# Swapping side chains in a minibinder against RelE

The target is the bacterial addiction module toxin RelE.

Target sequence: MDEWKFNITDRGKADLKSLDAEVWQRVLEKLHWFTENFGKLAPIPLGGEWRGFFKLRVGDWRIVYEINHPERIITVHAIDKRDKVYKKRR

Starting binder sequence: NEEEEDAVWDLMLAISISLFRILVKERGVPSRDDSSSGSARLSARSFSADEVRRVAREEGRRQGVSDRTIARAVAAFFRKFGIRPNQ

This is the structural model for those sequences.
């Protein structure tokens, strides 16, 4: 059984720091669930400036991530509300 | 000081990740895609203060941070998740 792991970029960590405890818990819970179930899921790709990246939903929030298949790593790049996360790629 | 605050926050994040792993993998708490049904939660109902301190020491040693940073991260964790330090 191949285990997927995640890491979080400096931008992603900054986004997490801005979240209150309730949202932070939901995001972390979702990430753990996602890595445990990743092999059974179809990633949802993004377009435009985020081409090559993917999204994961948590209520009104979105996690933007990248996939490294050889290393089995999910890299979280951004976390924000669905209307805002795609406007702040850099 | 800003570097110290970042180290405290990074450790608090690592503690949270490790405790979520314990809930899901070791205690069998359900892990669902949107947390709509009895999902894992970091709270006094899930962990004692001593369990949080143990995980924090393990994570802090792995990250190579000082005992002061570990203590600060634990205090911030207790405050953020409503866990009382002596209960």

Every structure and outcome described here is a computed prediction, and none has been measured in a laboratory.

## W9Y+I17E+K80S

Q: What happens when the starting binder takes W9Y and I17E in helix 1, along with K80S in helix 4?

A: Predicted affinity decreases. Neither the start nor this candidate has a reliable placement on RelE, so contacts cannot explain the result. The swaps shrink an aromatic ring, replace a hydrophobic side chain with a charged one and shorten a lysine to serine, and any of them could be responsible. The start remains the parent sequence, the best design so far, on which each candidate is built.

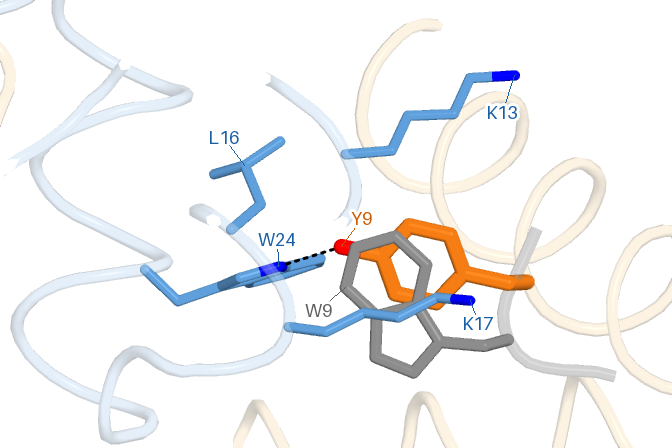
W9Y is shown with target K13, L16, K17 and W24, with the old side chain in gray, the new one in orange and target residues in blue. Here and below, any dashes link polar atoms that lie close in one sampled model; the text goes by what most predictions agree on, which may be fewer bonds.

## S16W+S31F+R41N

Q: How does the binder respond to S16W in helix 1, S31F in the following loop and R41N in helix 2?

A: Predicted affinity stays about the same. The added aromatic rings offer more hydrophobic surface, but the binder's position on the target is still uncertain, so no contact can be assigned to them. The swaps are dropped.

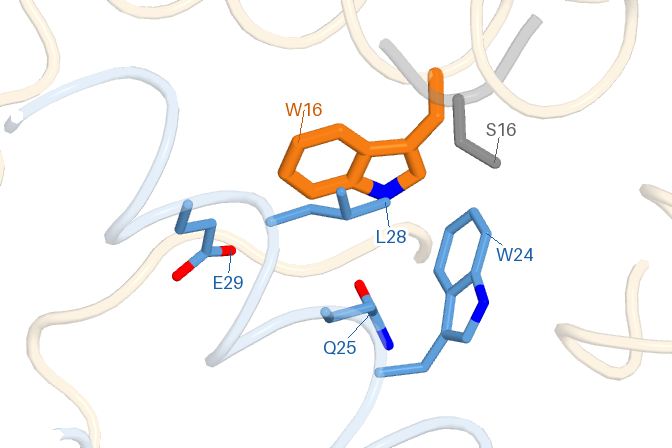
S16W is shown with target W24, Q25, L28 and E29.

## D33N

Q: What does D33N do by removing a negative charge from the binder's loop?

A: It leaves predicted affinity essentially unchanged. Asparagine keeps roughly the size and polar character of aspartate, and neither version yields a complex dependable enough to interpret. The parent sequence keeps D33.

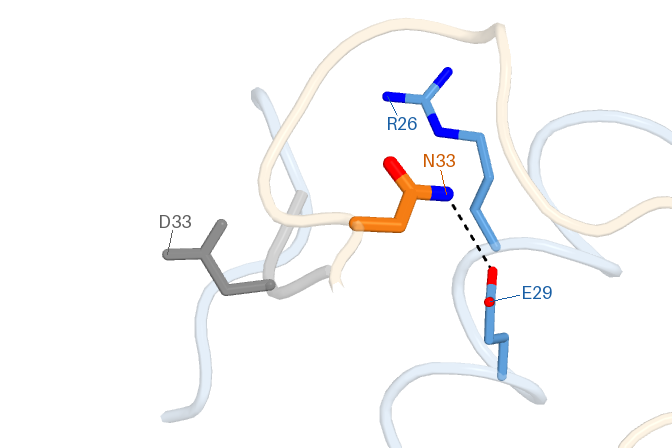
D33N is shown with target R26 and E29, with the old binder laid onto the new pose.

## W9F

Q: What follows from W9F, which puts a smaller aromatic ring in helix 1?

A: Predicted affinity increases. The binder now adopts a well-defined pose, with F9 nestled against target K13, L16, K17 and W24.

The target's leucine, its tryptophan and the hydrocarbon stems of its lysines make a nonpolar surface suited to a phenyl ring. Phenylalanine may fit there more easily than the bulkier tryptophan. Tyrosine came only with other swaps, so its own effect is unknown. W9F enters the parent sequence.

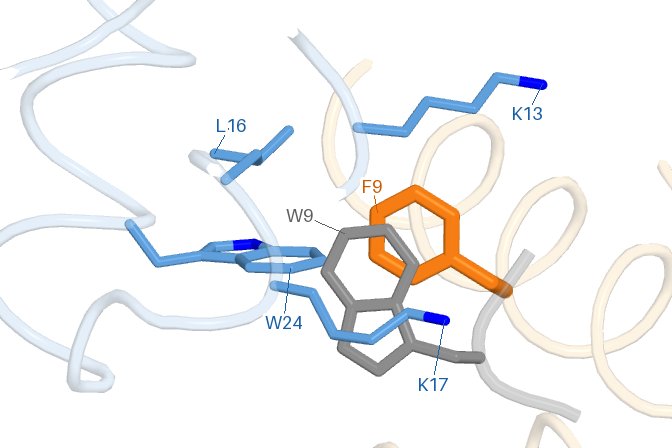
W9F is shown among target K13, L16, K17 and W24.

## L13F

Q: One turn along helix 1, what is the effect of L13F?

A: This swap decreases predicted affinity. Binder L13 rests against target L28, whereas F13 also reaches target F6, L16 and L31. Elsewhere, binder S16 gains contact with target L28, and binder R21 forms a salt bridge with target E3.

These gains do not explain the decrease, and they show that a design can touch more of the target yet fare worse. L13 stays.

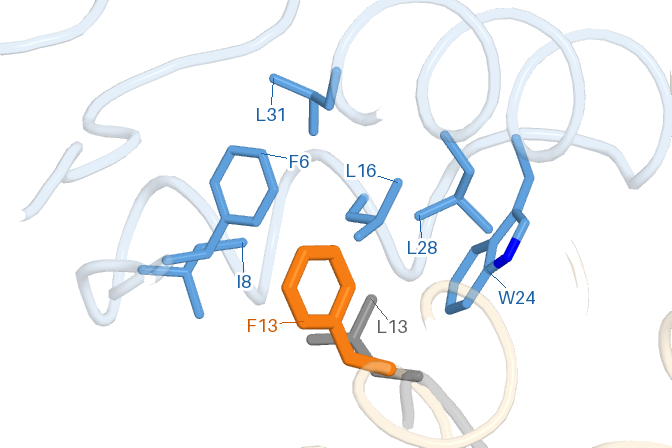
L13F is shown with target F6, I8, L16, W24, L28 and L31.

## K25R

Q: Does it matter if K25R exchanges one positive side chain for another in helix 1?

A: Predicted affinity hardly moves. Binder K25 forms a salt bridge with target E36, while R25 finds no lasting partner. The bridge therefore seems to contribute little, as is common for charge pairs that compete with water. The parent sequence retains K25.

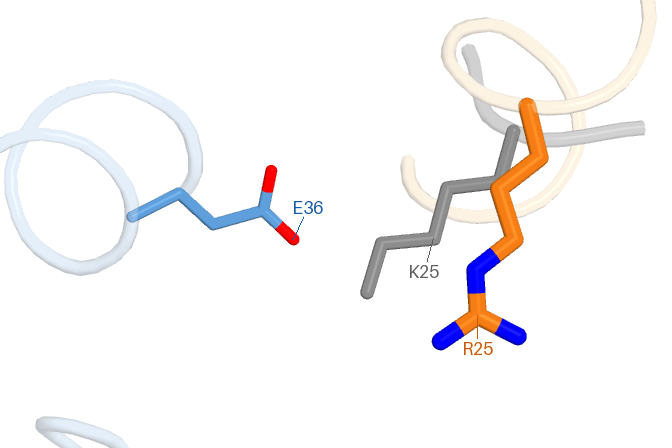
K25R is shown with target E36.

## S16W

Q: How does S16W fare on its own, now that helix 1 carries F9?

A: Predicted affinity decreases. Binder S16 makes a hydrogen bond to target W24, and with tryptophan in its place the binder no longer docks reliably. A large ring probably crowds a spot that suits a small polar group. The earlier candidate with S16W may have hidden this cost because its parent had no settled pose to lose. S16 is kept.

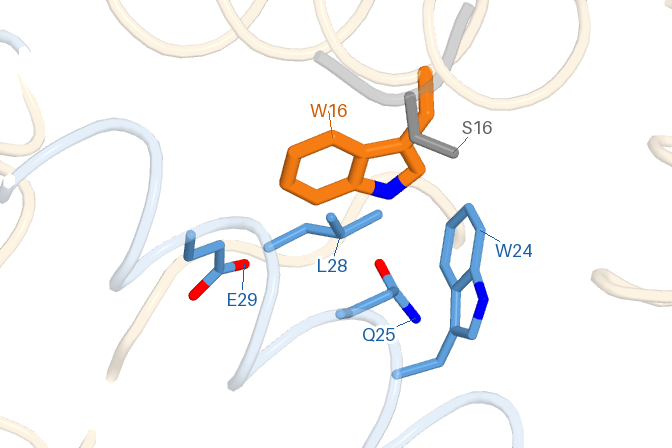
S16W is shown beside target W24, Q25, L28 and E29.

## K25A+S39P+K80Y

Q: What comes of combining K25A in helix 1, S39P in helix 2 and K80Y in helix 4?

A: Predicted affinity decreases sharply, and the pose becomes uncertain. In the parent sequence, K25 pairs with target E36, and S39 has no consistent contact. Binder K80 lies against target A21 and W24 and hydrogen bonds to the backbone of target L19.

Tyrosine may be unable to copy the lysine's flexible reach, and proline may disturb helix 2, but the effects cannot be separated. None of the swaps is kept.

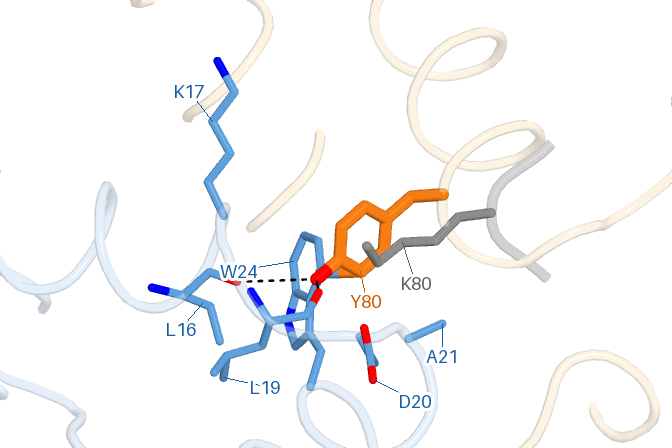
K80Y is shown with target L16, K17, L19, D20, A21 and W24.

## D34H

Q: What changes when D34H replaces an acidic loop residue with histidine?

A: There is no appreciable change in predicted affinity. Neither side chain holds a steady contact with RelE, which probably explains why the position tolerates the swap. D34 remains.

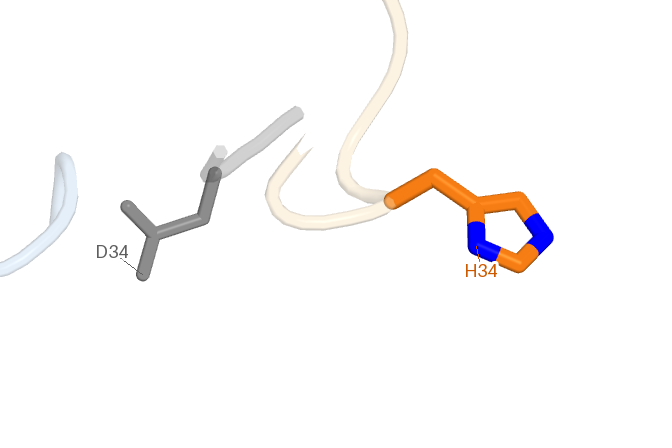
D34H is shown with the old binder laid onto the new pose and no target residue near enough to draw.

## D10V+L13P+D33G

Q: How do D10V and L13P in helix 1 work out alongside D33G in the loop?

A: A large decrease in predicted affinity follows, and the binder loses its defined placement. In the parent sequence, D10 forms a salt bridge with target K13, and L13 touches target L28. Binder D33 has a backbone hydrogen bond with target K30 and leans on target W33.

Proline within a helix is a natural suspect because it cannot donate a backbone hydrogen bond. However, valine also removes a charge and glycine may loosen the loop, so no single cause is established. The candidate is discarded.

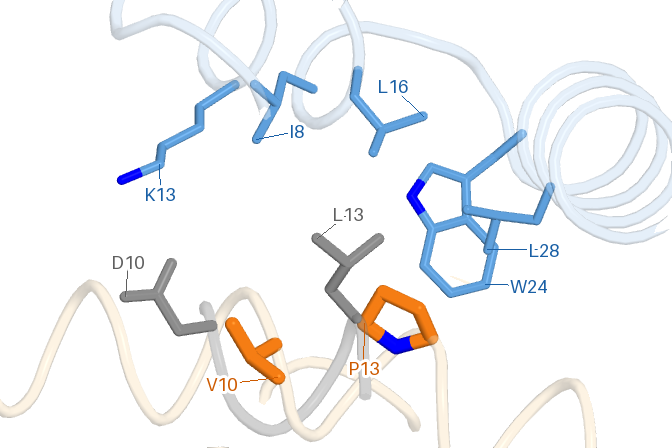
L13P and D10V are shown with target I8, K13, L16, W24 and L28.

## L13Y

Q: What does L13Y bring to helix 1?

A: Predicted affinity increases greatly. Binder Y13 contacts target L28 just as leucine does, but the pose shifts. Binder D6 gains a salt bridge with target K13, while binder R21 gains a hydrogen bond to target H32 and a salt bridge with target E36. Packing is lost between binder I17 and target F6, and between binder F20 and target H32.

Since phenylalanine decreases predicted affinity here, a ring alone is an unlikely explanation. Tyrosine's hydroxyl may favor a different seating of the helix that aligns polar partners elsewhere. L13Y joins W9F in the parent sequence.

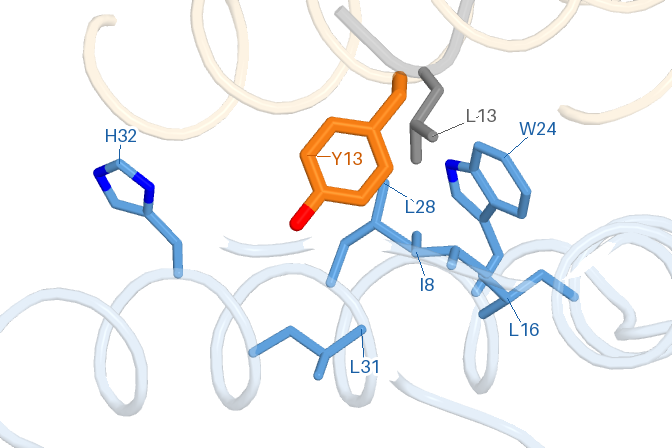
L13Y is shown with target I8, L16, W24, L28, L31 and H32.

## M12Q+S35E+F81M

Q: What results from M12Q in helix 1, S35E in the loop and F81M in helix 4?

A: Together they decrease predicted affinity steeply. Binder Q12 still touches target W24, though with a more polar side chain than methionine. Binder M81 meets target W24 and Q25, where F81 meets A21 and W24. Binder E35 only grazes target R26, V58 and G59, while S35 has no steady partner.

The pose shifts, and binder F20 and D33 pick up contacts. However, target W24 loses its packing with binder F9 and its hydrogen bond with binder S16, and binder I17 leaves target L28. A poorer fit around W24 is a plausible cause, though no one swap can be blamed. The parent sequence stands.

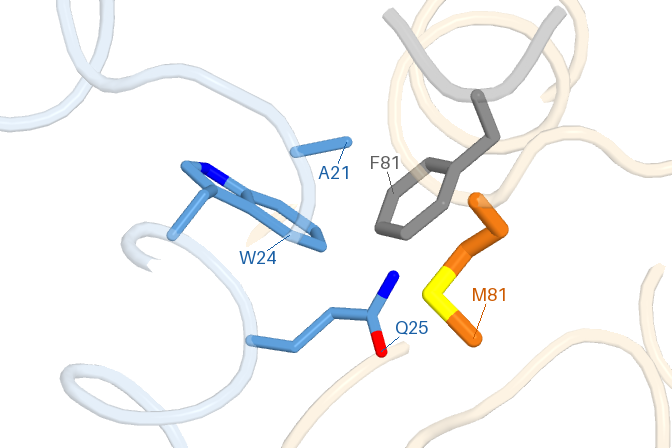
F81M is shown with target A21, W24 and Q25.

## F9I+R21H+L42F

Q: Where do F9I and R21H in helix 1, plus L42F in helix 2, take the design?

A: Predicted affinity decreases by a wide margin. Binder F9 spans target I8, K13, L16, K17 and W24, but I9 reaches only K17. Binder H21 preserves arginine's hydrogen bond and packing with target H32 but lacks its salt bridge with target E36. Binder F42 still touches target Q25, without the backbone hydrogen bond that L42 makes.

Binder D6 also loses its bridge to target K13, and new packing by binder Y13, I17 and F20 does not compensate. The loss of the broad ring at position 9 may matter, although this candidate does not isolate it. All three swaps are dropped.

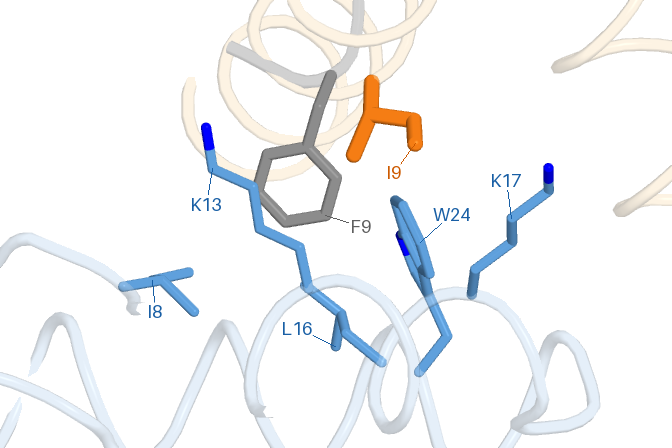
F9I is shown with target I8, K13, L16, K17 and W24.

## Y13I

Q: What happens when Y13I puts a branched aliphatic side chain in helix 1?

A: Predicted affinity decreases. Binder I13 touches target L16 and W24 as well as the L28 that tyrosine contacts, but the pose moves. Binder D6 loses its salt bridge with target K13, and binder R21 loses its hydrogen bond to target H32.

Binder D6 also moves away from the like charge of target D10, but that relief and the added packing apparently do not offset the losses. The parent sequence keeps Y13.

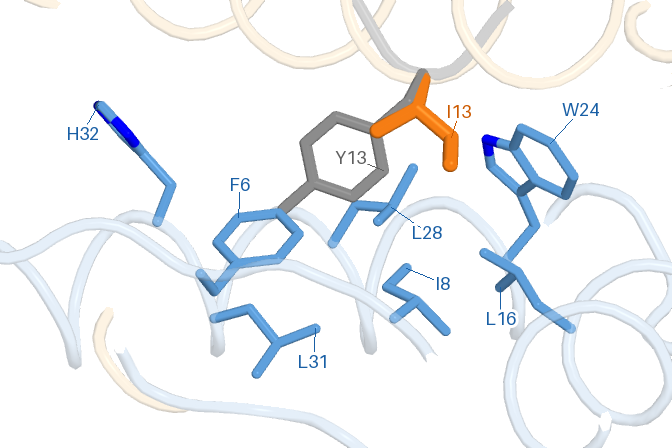
Y13I is shown with target F6, I8, L16, W24, L28, L31 and H32.

## Y13I+S31Y+S43I

Q: What happens when Y13I comes with S31Y in the loop and S43I in helix 2?

A: The combination produces a large increase in predicted affinity. Binder I13 again touches target L16, W24 and L28. Neither replaced serine has a lasting contact, whereas Y31 lies against target E29, K30 and W33, and I43 rests on target Q25.

In the shifted pose, binder S16 gains hydrogen bonding with target Q25, binder I17 trades target L28 for F6, and binder D6 leaves target D10 and K13. Because Y13I alone is unfavorable, the gain appears to depend on S31Y, S43I or both, probably through a broader packing surface. All three swaps pass into the parent sequence.

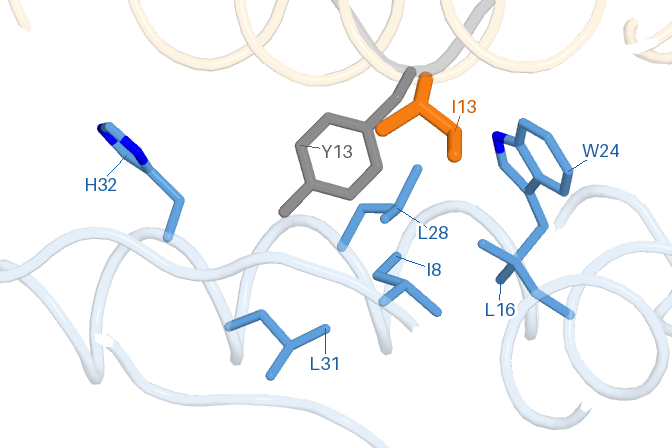
Y13I is shown with target I8, L16, W24, L28, L31 and H32.

## I13V

Q: What is the effect of I13V, which trims one carbon from this helix 1 side chain?

A: Predicted affinity holds about level. Binder V13 keeps isoleucine's contacts with target W24 and L28 but no longer reaches target L16, suggesting that this particular contact is dispensable here. I13 is retained.

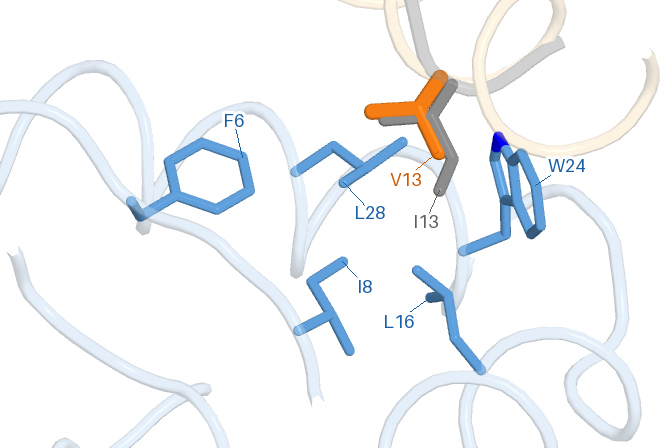
I13V is shown with target F6, I8, L16, W24 and L28.

## G38H

Q: How does the loop just before helix 2 take G38H?

A: The swap makes little difference to predicted affinity. Glycine and histidine both merely brush target E22, so the added ring seems to find neither a useful partner nor an obstacle. G38 stays.

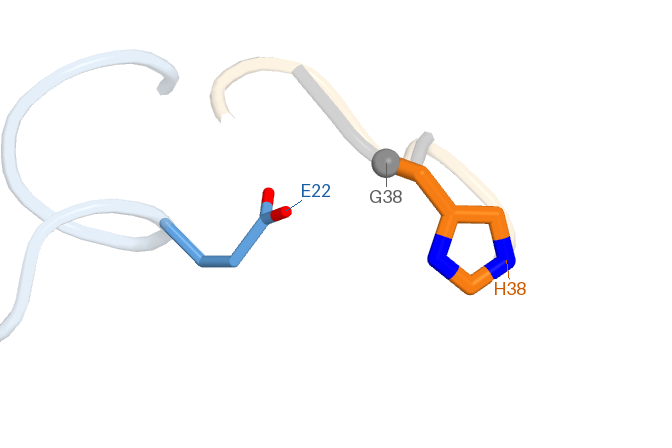
G38H is shown with target E22.

## The resulting design and what RelE wants from a binder

The best design overall is W9F+L13I+S31Y+S43I relative to the start. It has a confidently modelled interface and far higher predicted affinity than the starting binder.

Final binder sequence: NEEEEDAVFDLMIAISISLFRILVKERGVPYRDDSSSGSARLIARSFSADEVRRVAREEGRRQGVSDRTIARAVAAFFRKFGIRPNQ

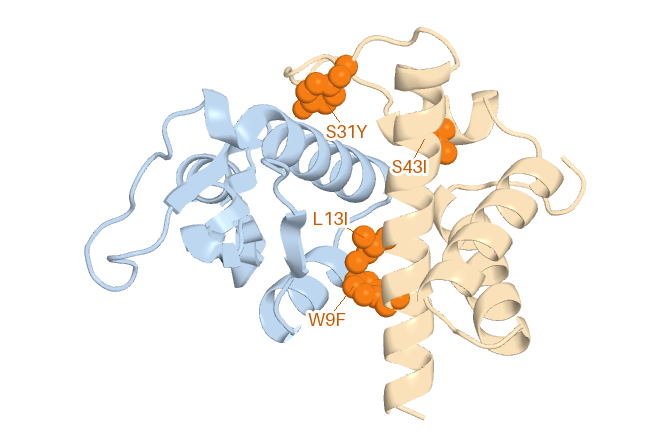
The whole final complex is shown with the target in pale blue, the binder in pale orange and the side chains that differ from the start as orange spheres.

The predictions favor nonpolar packing around target W24 and nearby L16 and L28. Phenylalanine at binder position 9 has the clearest support, and binder M12, I13, K80 and F81 also surround W24. Position 16 does better with a small hydrogen-bonding serine than with tryptophan. Position 13 needs to be judged in context: tyrosine is the best option tried before Y31 and I43 arrive, and isoleucine and valine perform alike afterward.

Beyond that center, the predictions favor an aromatic residue at binder position 31 and a branched hydrophobic one at 43, tested only together. Binder I17, F20 and R21 cover target H32. Polar contacts complete the modelled interface, with binder D10 and D33 pairing with target K13 and K30, respectively, and binder residues 39 to 41 making backbone hydrogen bonds with target E22.

The swaps tried singly at binder positions 25, 34 and 38 offer no predicted gain. The predictions disfavor a bulky ring at 16 and phenylalanine in place of leucine at 13. They most strongly disfavor combinations that put proline into a helix or remove the rings of binder F9 or F81 from beside target W24.